Scientist: How does a small helical protein grip a surface where exposed aromatic rings lie among long, charged side chains? That is the problem posed by this site, mostly strands with adjoining loops, on an OB domain-containing protein from Methanomassiliicoccales.

The target sequence is: MNFTIKEAPGIGVEMANVKKIVDLKDREEVTMEVEVVKIFAPREFIRKDGRPGKVRNIMVKDDTGDCRLALWDDDTDLIERLGITVGSRLRCQDCYVKQTDYGTDVGKGKKGSIALI

The starting design, a 67-residue minibinder, is: LNLSSGEVYFLVGLLMMILDAYENDPKAARFLRGYMSESEIREMLSELFQIAGADKDEIEEEFENND

A model of the two together, with the target as the first chain:
């Protein structure tokens, strides 16, 4: 088993970019490895222009804290598509962080990815 | 009442938890009806989702421009 480490010749290797929930900063793009604590049902809404929308929140944790992970539109189906359940471990790559006095929310953007690990 | 973006995301999370309780916990649902009906929660969530979705889109545009 070989771990990717900082000594690799490239820059910004993805292993060096993995962050703990306590270290997340507002408006960063991050990779995190988390455990699923709770999965909420997807919720439908109607945008102002009449287009349909969907959103789904998941509560996730690591050994430093917890946060919400938001999935939008077609991404709401990732839970079933990947067989994600409570207790699953996820690698959430290239996700954006929104952190305020009220808590930490992480969202998957169109560049981001979620995988079971 | 004007809400900050942080207050929007917080209320989305809170109201989704309450809606989950309405759907999955009859004892909690009976208690919650004393404060807000399920339809009121869904209406507020619909508006908040529109705001949060627009904020999400703006953030994603910023990351694209910074790449």
């Amino acid at each position: 088993m070989n771990f990717t480490i900082k000594e690799a010749p490239g820059i910004g290797v993805e292993m060096a970019n993995v962050k703990k929930i306590v270290d997340l900063k507002d408006r960063e793009e991050v990779t995190m490895e988390v455990e699923v604590v709770k999965i909420f049902a997807p919720r439908e809404f109607i945008r102002k222009d009449g287009r349909p929308g969907k959103v789904r929140n998941i509560m996730v944790k690591d050994d430093t804290g917890d946060c919400r992970l938001a999935l939008w539109d077609d991404d709401t189906d990732l839970i079933e598509r990947l067989g994600i359940t409570v207790g699953s471990r996820l690698r959430c790559q290239d996700c954006y962080v929104k952190q305020t006095d009220y808590g930490t929310d992480v969202g998957k953007g169109k560049k981001g990815s979620i995988a079971l690990i | 009442l004007n809400l900050s973006s942080g207050e929007v995301y917080f209320l989305v999370g809170l109201l989704m938890m309450i809606l989950d309780a309405y759907e999955n916990d009859p004892k909690a649902a009976r208690f919650l009806r004393g404060y807000m009906s399920e339809s009121e929660i869904r209406e507020m969530l619909s508006e908040l989702f529109q705001i949060a979705g627009a904020d999400k889109d703006e953030i994603e545009e910023e990351f694209e421009n910074n790449d």

Colleague: The binder meets that surface mainly with its first and third helices. Every structure and binding effect we discuss is inferred by computation, and none is an observation.

Scientist: The starting design is our current lead. What affinity change is expected from the replacement F49H?

Colleague: A predicted decrease. The binder's F49, on helix 3, rests against the target's R43, F45 and V55. With histidine, the model cannot place the binder reliably. A smaller, more polar ring probably makes a poorer partner for this largely nonpolar patch.

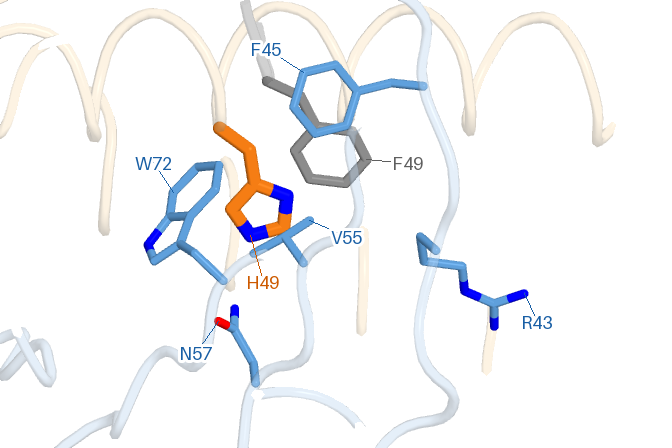
F49H laid onto the earlier pose near target R43, F45 and V55, with the old side chain gray, the new one orange and target residues blue. The close-ups each come from a single predicted structure, whose polar contacts are dashed; the text follows the consensus of the predictions, so the two can differ.

Scientist: Would E64D be preferred over the current lead?

Colleague: No, neither is predicted to bind better. E64, on helix 3, touches the target's K110, while the shorter aspartate touches K111. An acid still sits beside a lysine, which may explain the tie. E64 stays.

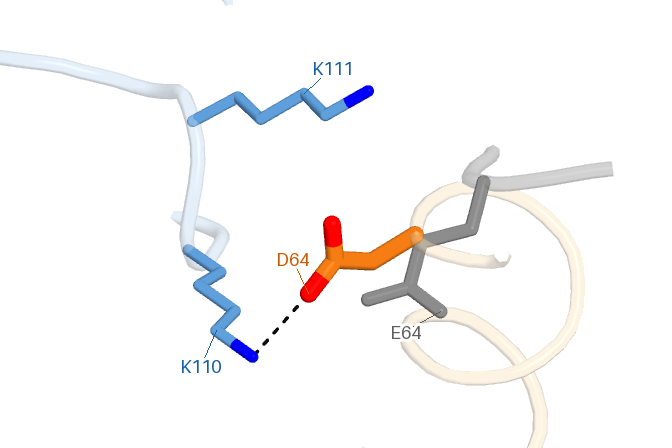
E64D near target K110 and K111, with the old binder laid onto the new pose.

Scientist: Does F63N make this a better or a worse binder?

Colleague: Neither; predicted binding stays comparable. F63, late in helix 3, lies against the target's E29 and Y96, whereas asparagine only grazes E29 and K111. The ring seems dispensable, but without a gain the lead is unchanged.

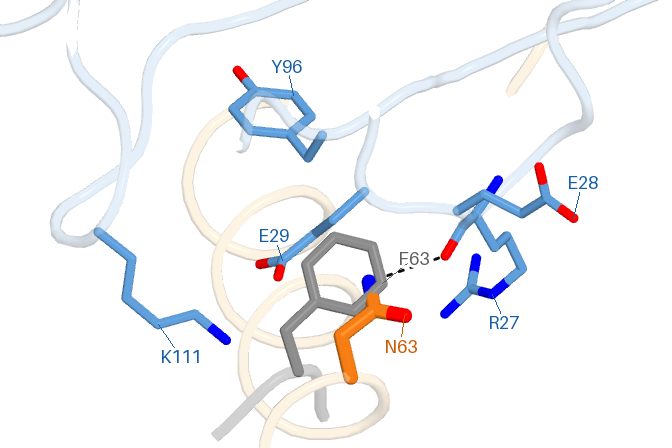
F63N with target R27, E28, E29, Y96 and K111.

Scientist: Does binding rise after M16N?

Colleague: Yes, it is predicted to rise. On helix 1, methionine leans on the target's N57. Asparagine instead meets the target's F40 and hydrogen-bonds to R43, whose guanidinium group is a natural donor for an amide oxygen. That bond plausibly helps, although contacts also change elsewhere. The binder's S46 and I59 reach target F45 and R27, respectively, and its A52 leaves target W72. M16N joins the lead.

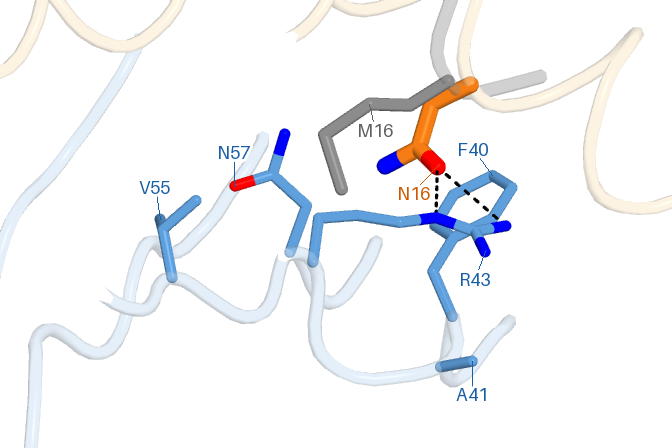
M16N with target F40, R43 and N57.

Scientist: Is F49R beneficial, detrimental or neutral?

Colleague: Strongly detrimental in the prediction. The ring's contacts with target R43, F45 and V55 give way to an uncertain binding arrangement. Arginine would bring a positive charge beside R43 and cover the nonpolar surface poorly, so both effects may count against it.

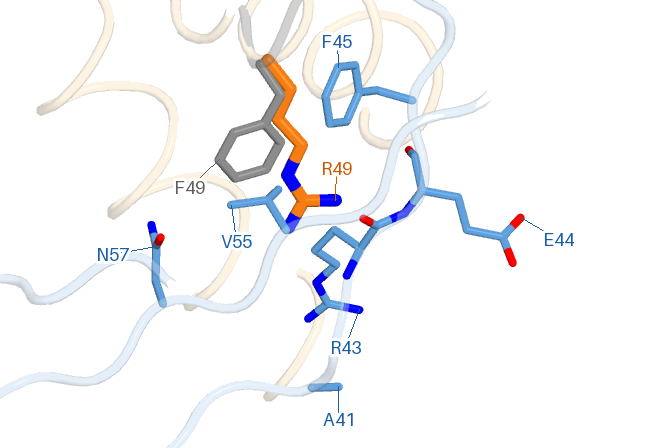
F49R laid onto the earlier pose near target R43, F45 and V55.

Scientist: What affinity change is expected for L19M/E60F?

Colleague: A large predicted decrease, with no dependable model of the complex. In the lead, L19 on helix 1 touches the target's R43. E60 on helix 3 contacts target Y96 and G109 and hydrogen-bonds to the backbone of K110. Phenylalanine's side chain cannot make that bond, and methionine is more flexible than leucine, but this step cannot apportion the blame.

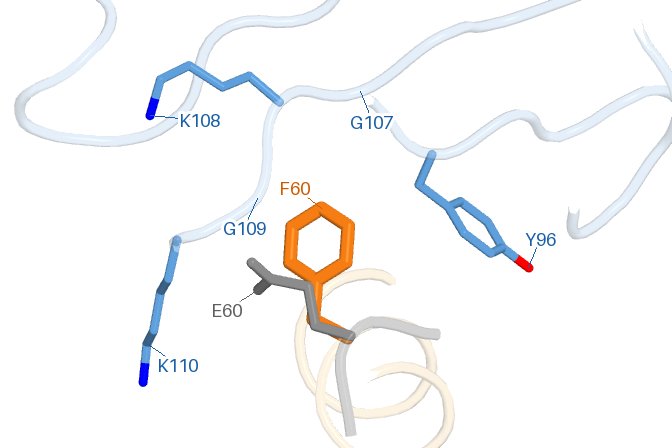
E60F with target Y96, G109 and K110.

Scientist: Would E62A be favored over the current lead?

Colleague: No, the two are predicted to bind similarly. E62, on helix 3, forms a salt bridge with the target's R27, and alanine makes no lasting contact. The binder's I59 also loses R27, while its D67 gains a salt bridge with target K111. That may compensate, or the original bridge may be worth little. E62 stays.

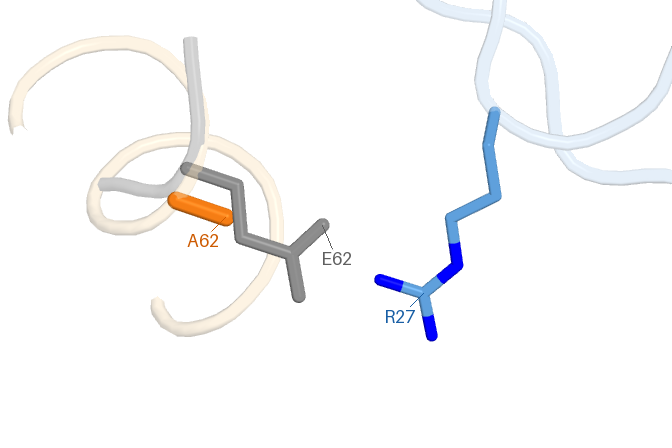
E62A beside target R27.

Scientist: Is the binder better or worse with Y9I/F49W?

Colleague: Far worse in the prediction, and its placement becomes unreliable. Y9, on helix 1, lies against the target's K98 and D105 and has a backbone-mediated hydrogen bond with R68. Isoleucine lacks its ring and hydroxyl, while tryptophan might crowd the patch that F49 occupies. Either replacement, or both, could be responsible.

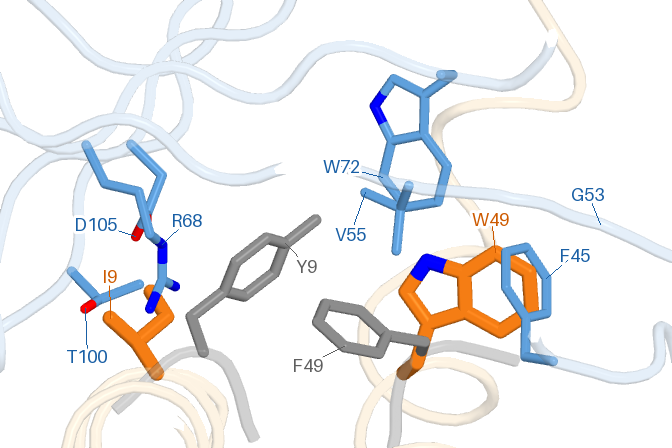
Y9I/F49W laid onto the earlier pose near target F45, V55, R68, W72 and D105.

Scientist: Determine whether binding rises after R42S.

Colleague: No, predicted binding stays flat. The binder's R42, on helix 3, sits close to the target's R43, and serine makes no persistent contact. Separating like charges sounds useful, but water may already screen this pair. The lead keeps R42.

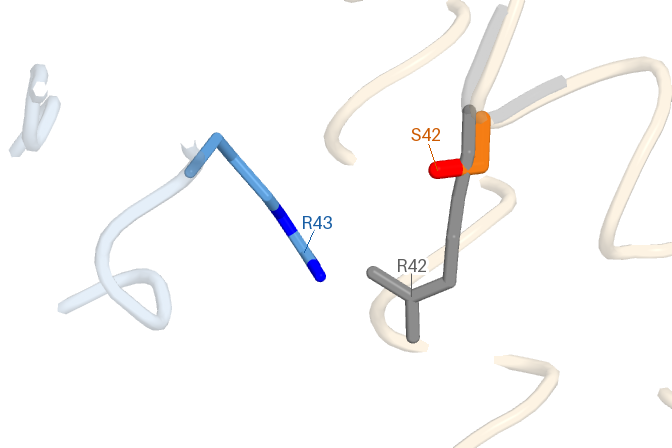
R42S beside target R43.

Scientist: Choose one label for E23K: beneficial, detrimental or neutral.

Colleague: Detrimental, with a large predicted loss. E23, on helix 1, forms a salt bridge with the target's R43, and with lysine no trustworthy pose emerges. The likely cause is that attraction becomes repulsion, though this step cannot separate losing the acid from adding the base.

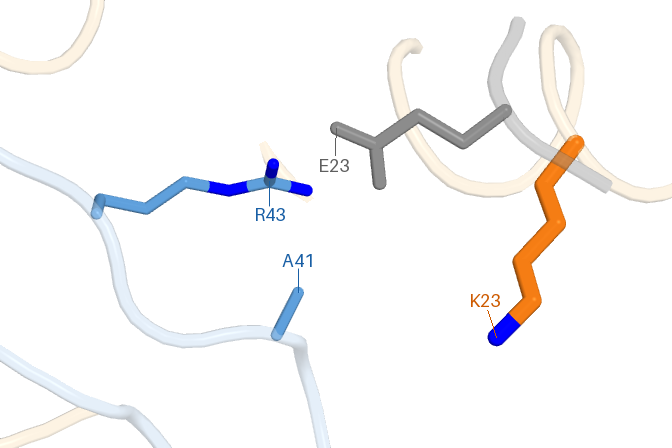
E23K laid onto the earlier pose near target A41 and R43.

Scientist: How is affinity expected to change with G6S/F63L?

Colleague: It is predicted to increase. G6, on helix 1, only brushes the target's T100 and Y102. Serine nestles against D101 and Y102 and hydrogen-bonds to the D101 backbone, so a small polar side chain seems to suit this loop. At binder position 63, leucine keeps target Y96 and exchanges R27 and E28 for E29. The binder's Y9 also gains target T100, while its E7 loses Y102. Neither replacement is tested alone, so the credit belongs to the pair, and both enter the lead.

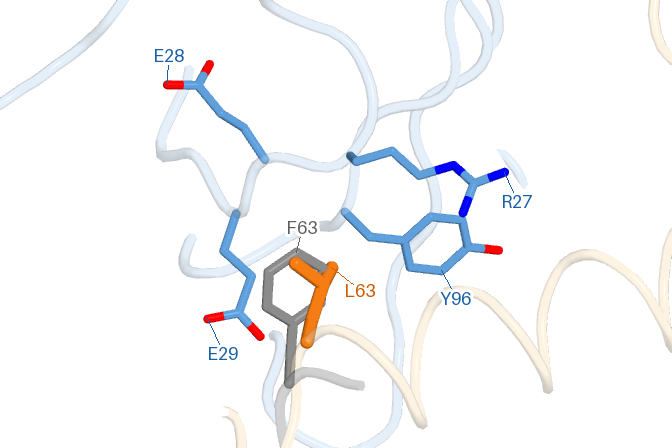
F63L with target R27, E28, E29 and Y96.

Scientist: Would F10L engage the target better than the current lead?

Colleague: No, neither has a predicted advantage. Both side chains reach from helix 1 to the target's Y102, suggesting that this contact needs no second aromatic ring. The binder's V12 picks up target R68, and its Q50 loses a hydrogen bond to the backbone of target I46. F10 stays.

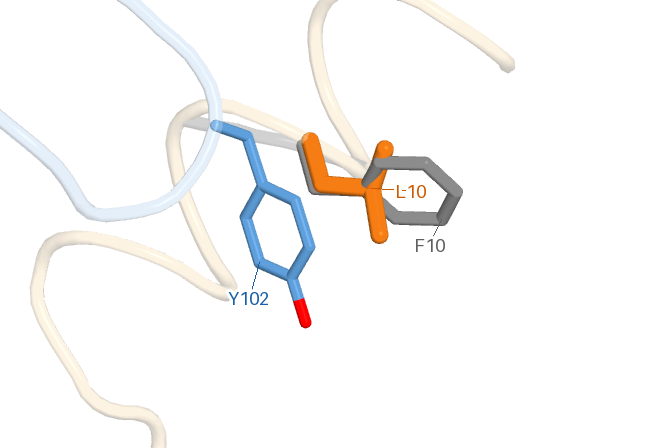
F10L beside target Y102.

Scientist: Does F49D give a better or a worse binder?

Colleague: A much worse one, by prediction. The binder shifts, and aspartate ends up against the target's Y102, away from R43, F45 and V55. The binder's L19, E23 and R42 all lose their interactions with R43. One might expect an acid to pair with that arginine, but histidine, arginine and aspartate all fall short here, which points to a need for nonpolar coverage.

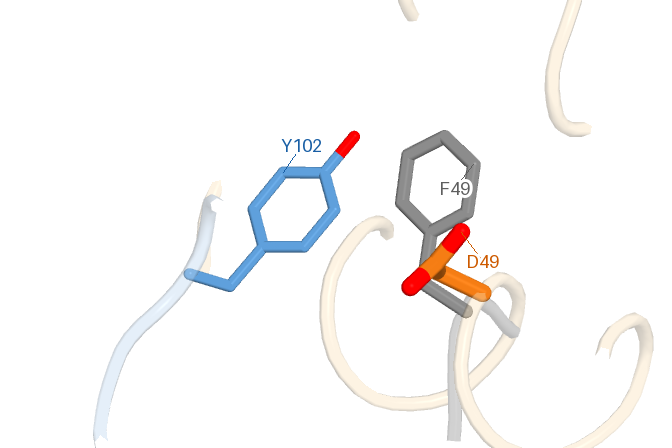
F49D near target Y102, with the old binder laid onto the new pose.

Scientist: Does binding rise with F10L/F49D?

Colleague: No, it is predicted to fall sharply. The lead's contacts from F10 to target Y102 and from F49 to target R43, F45 and V55 give way to an unresolved arrangement. F10L alone is neutral and F49D alone is very damaging in the predictions, so the aspartate is the likely cause.

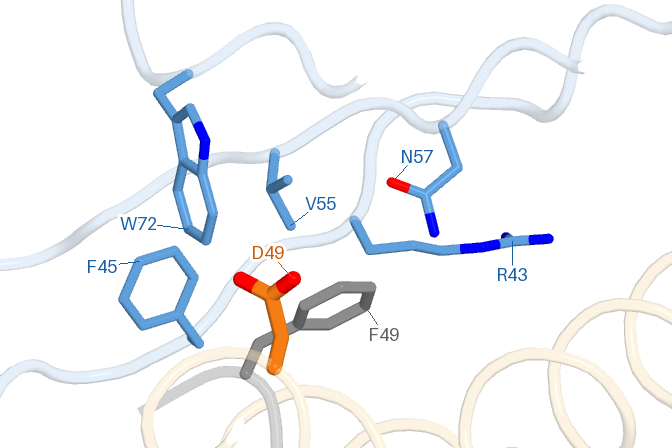
F49D laid onto the earlier pose near target R43, F45 and V55.

Scientist: Would you label G53A beneficial, detrimental or neutral?

Colleague: Beneficial, according to the prediction. The binder's G53, a turn along helix 3 from F49, hardly reaches the target's W72. Alanine's methyl group settles against both W72 and F45. It probably fills a small gap beside these rings, and alanine also favors a helix more than glycine does. G53A is carried forward.

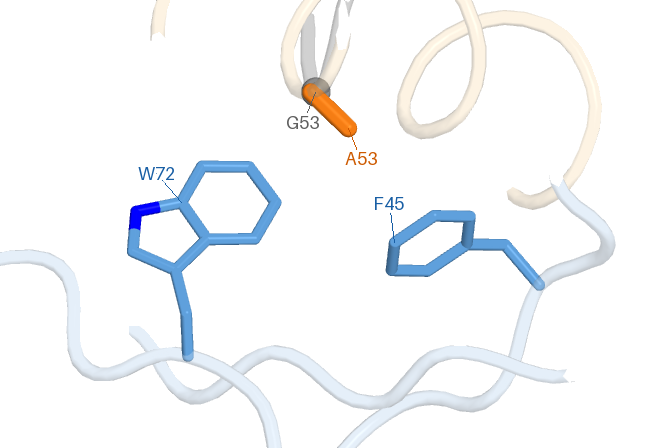
G53A with target F45 and W72.

Scientist: What is the expected affinity change for L45A?

Colleague: A large predicted decrease. The binder's L45, on helix 3, lies against the target's R43, and with alanine the model finds no convincing placement. Leucine may shelter the arginine's hydrocarbon portion or support the binder's own helices, and a methyl group would do little of either.

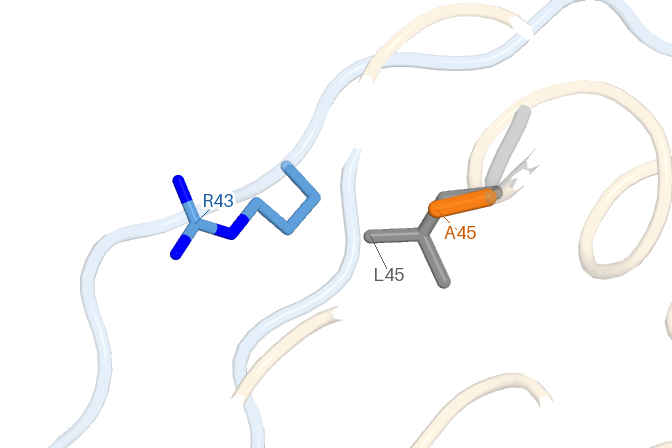
L45A laid onto the earlier pose beside target R43.

Scientist: With A53 in place, would F10L be preferred over the current lead?

Colleague: No, predicted binding is again about equal. Leucine meets the target's Y102 as phenylalanine does, so either hydrophobic side chain appears adequate. The lead retains F10.

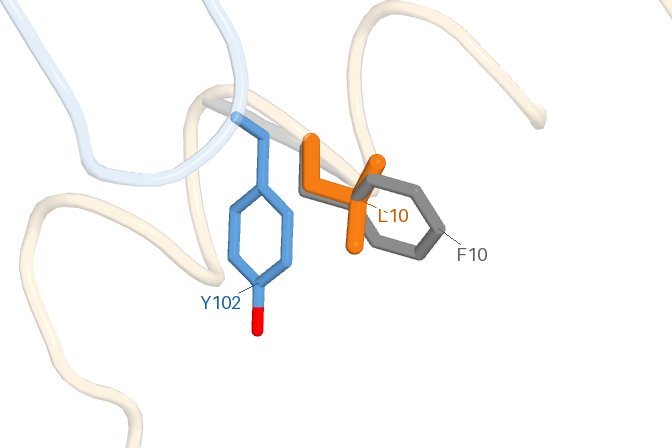
F10L with target Y102.

Scientist: Which design comes out best overall?

Colleague: The one carrying G6S/M16N/G53A/F63L. It is predicted to bind far better than the start, and its interface is modelled with confidence.

Its sequence is: LNLSSSEVYFLVGLLNMILDAYENDPKAARFLRGYMSESEIREMLSELFQIAAADKDEIEEELENND

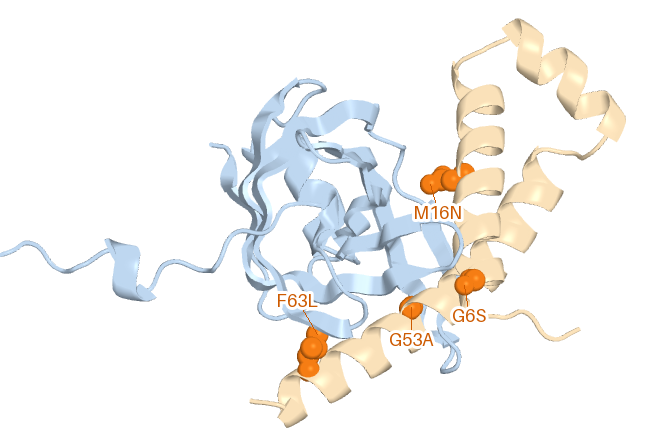
The whole final complex, with the target pale blue, the binder pale orange and side chains that differ from the start as orange spheres.

Scientist: So what does this target want from a binder?

Colleague: The predictions favor close attention to the target's R43 and the nonpolar surface of F45, V55 and W72. On binder helix 3, that means phenylalanine at 49, leucine's bulk at 45 and a methyl group at 53. On helix 1, it means an acid at 23 and a hydrogen-bonding amide at 16, both facing R43.

Further along the site, serine at binder position 6 and leucine at 63 are favored as a pair. Y9, L19 and E60 are sensible to keep, although their replacements appear only in combination. Position 10 accepts phenylalanine or leucine, and positions 42, 62, 63 and 64 tolerate the single replacements tried. Above all, the predictions argue against polar or charged side chains at 49, a positive charge at 23 and trimming 45 to alanine.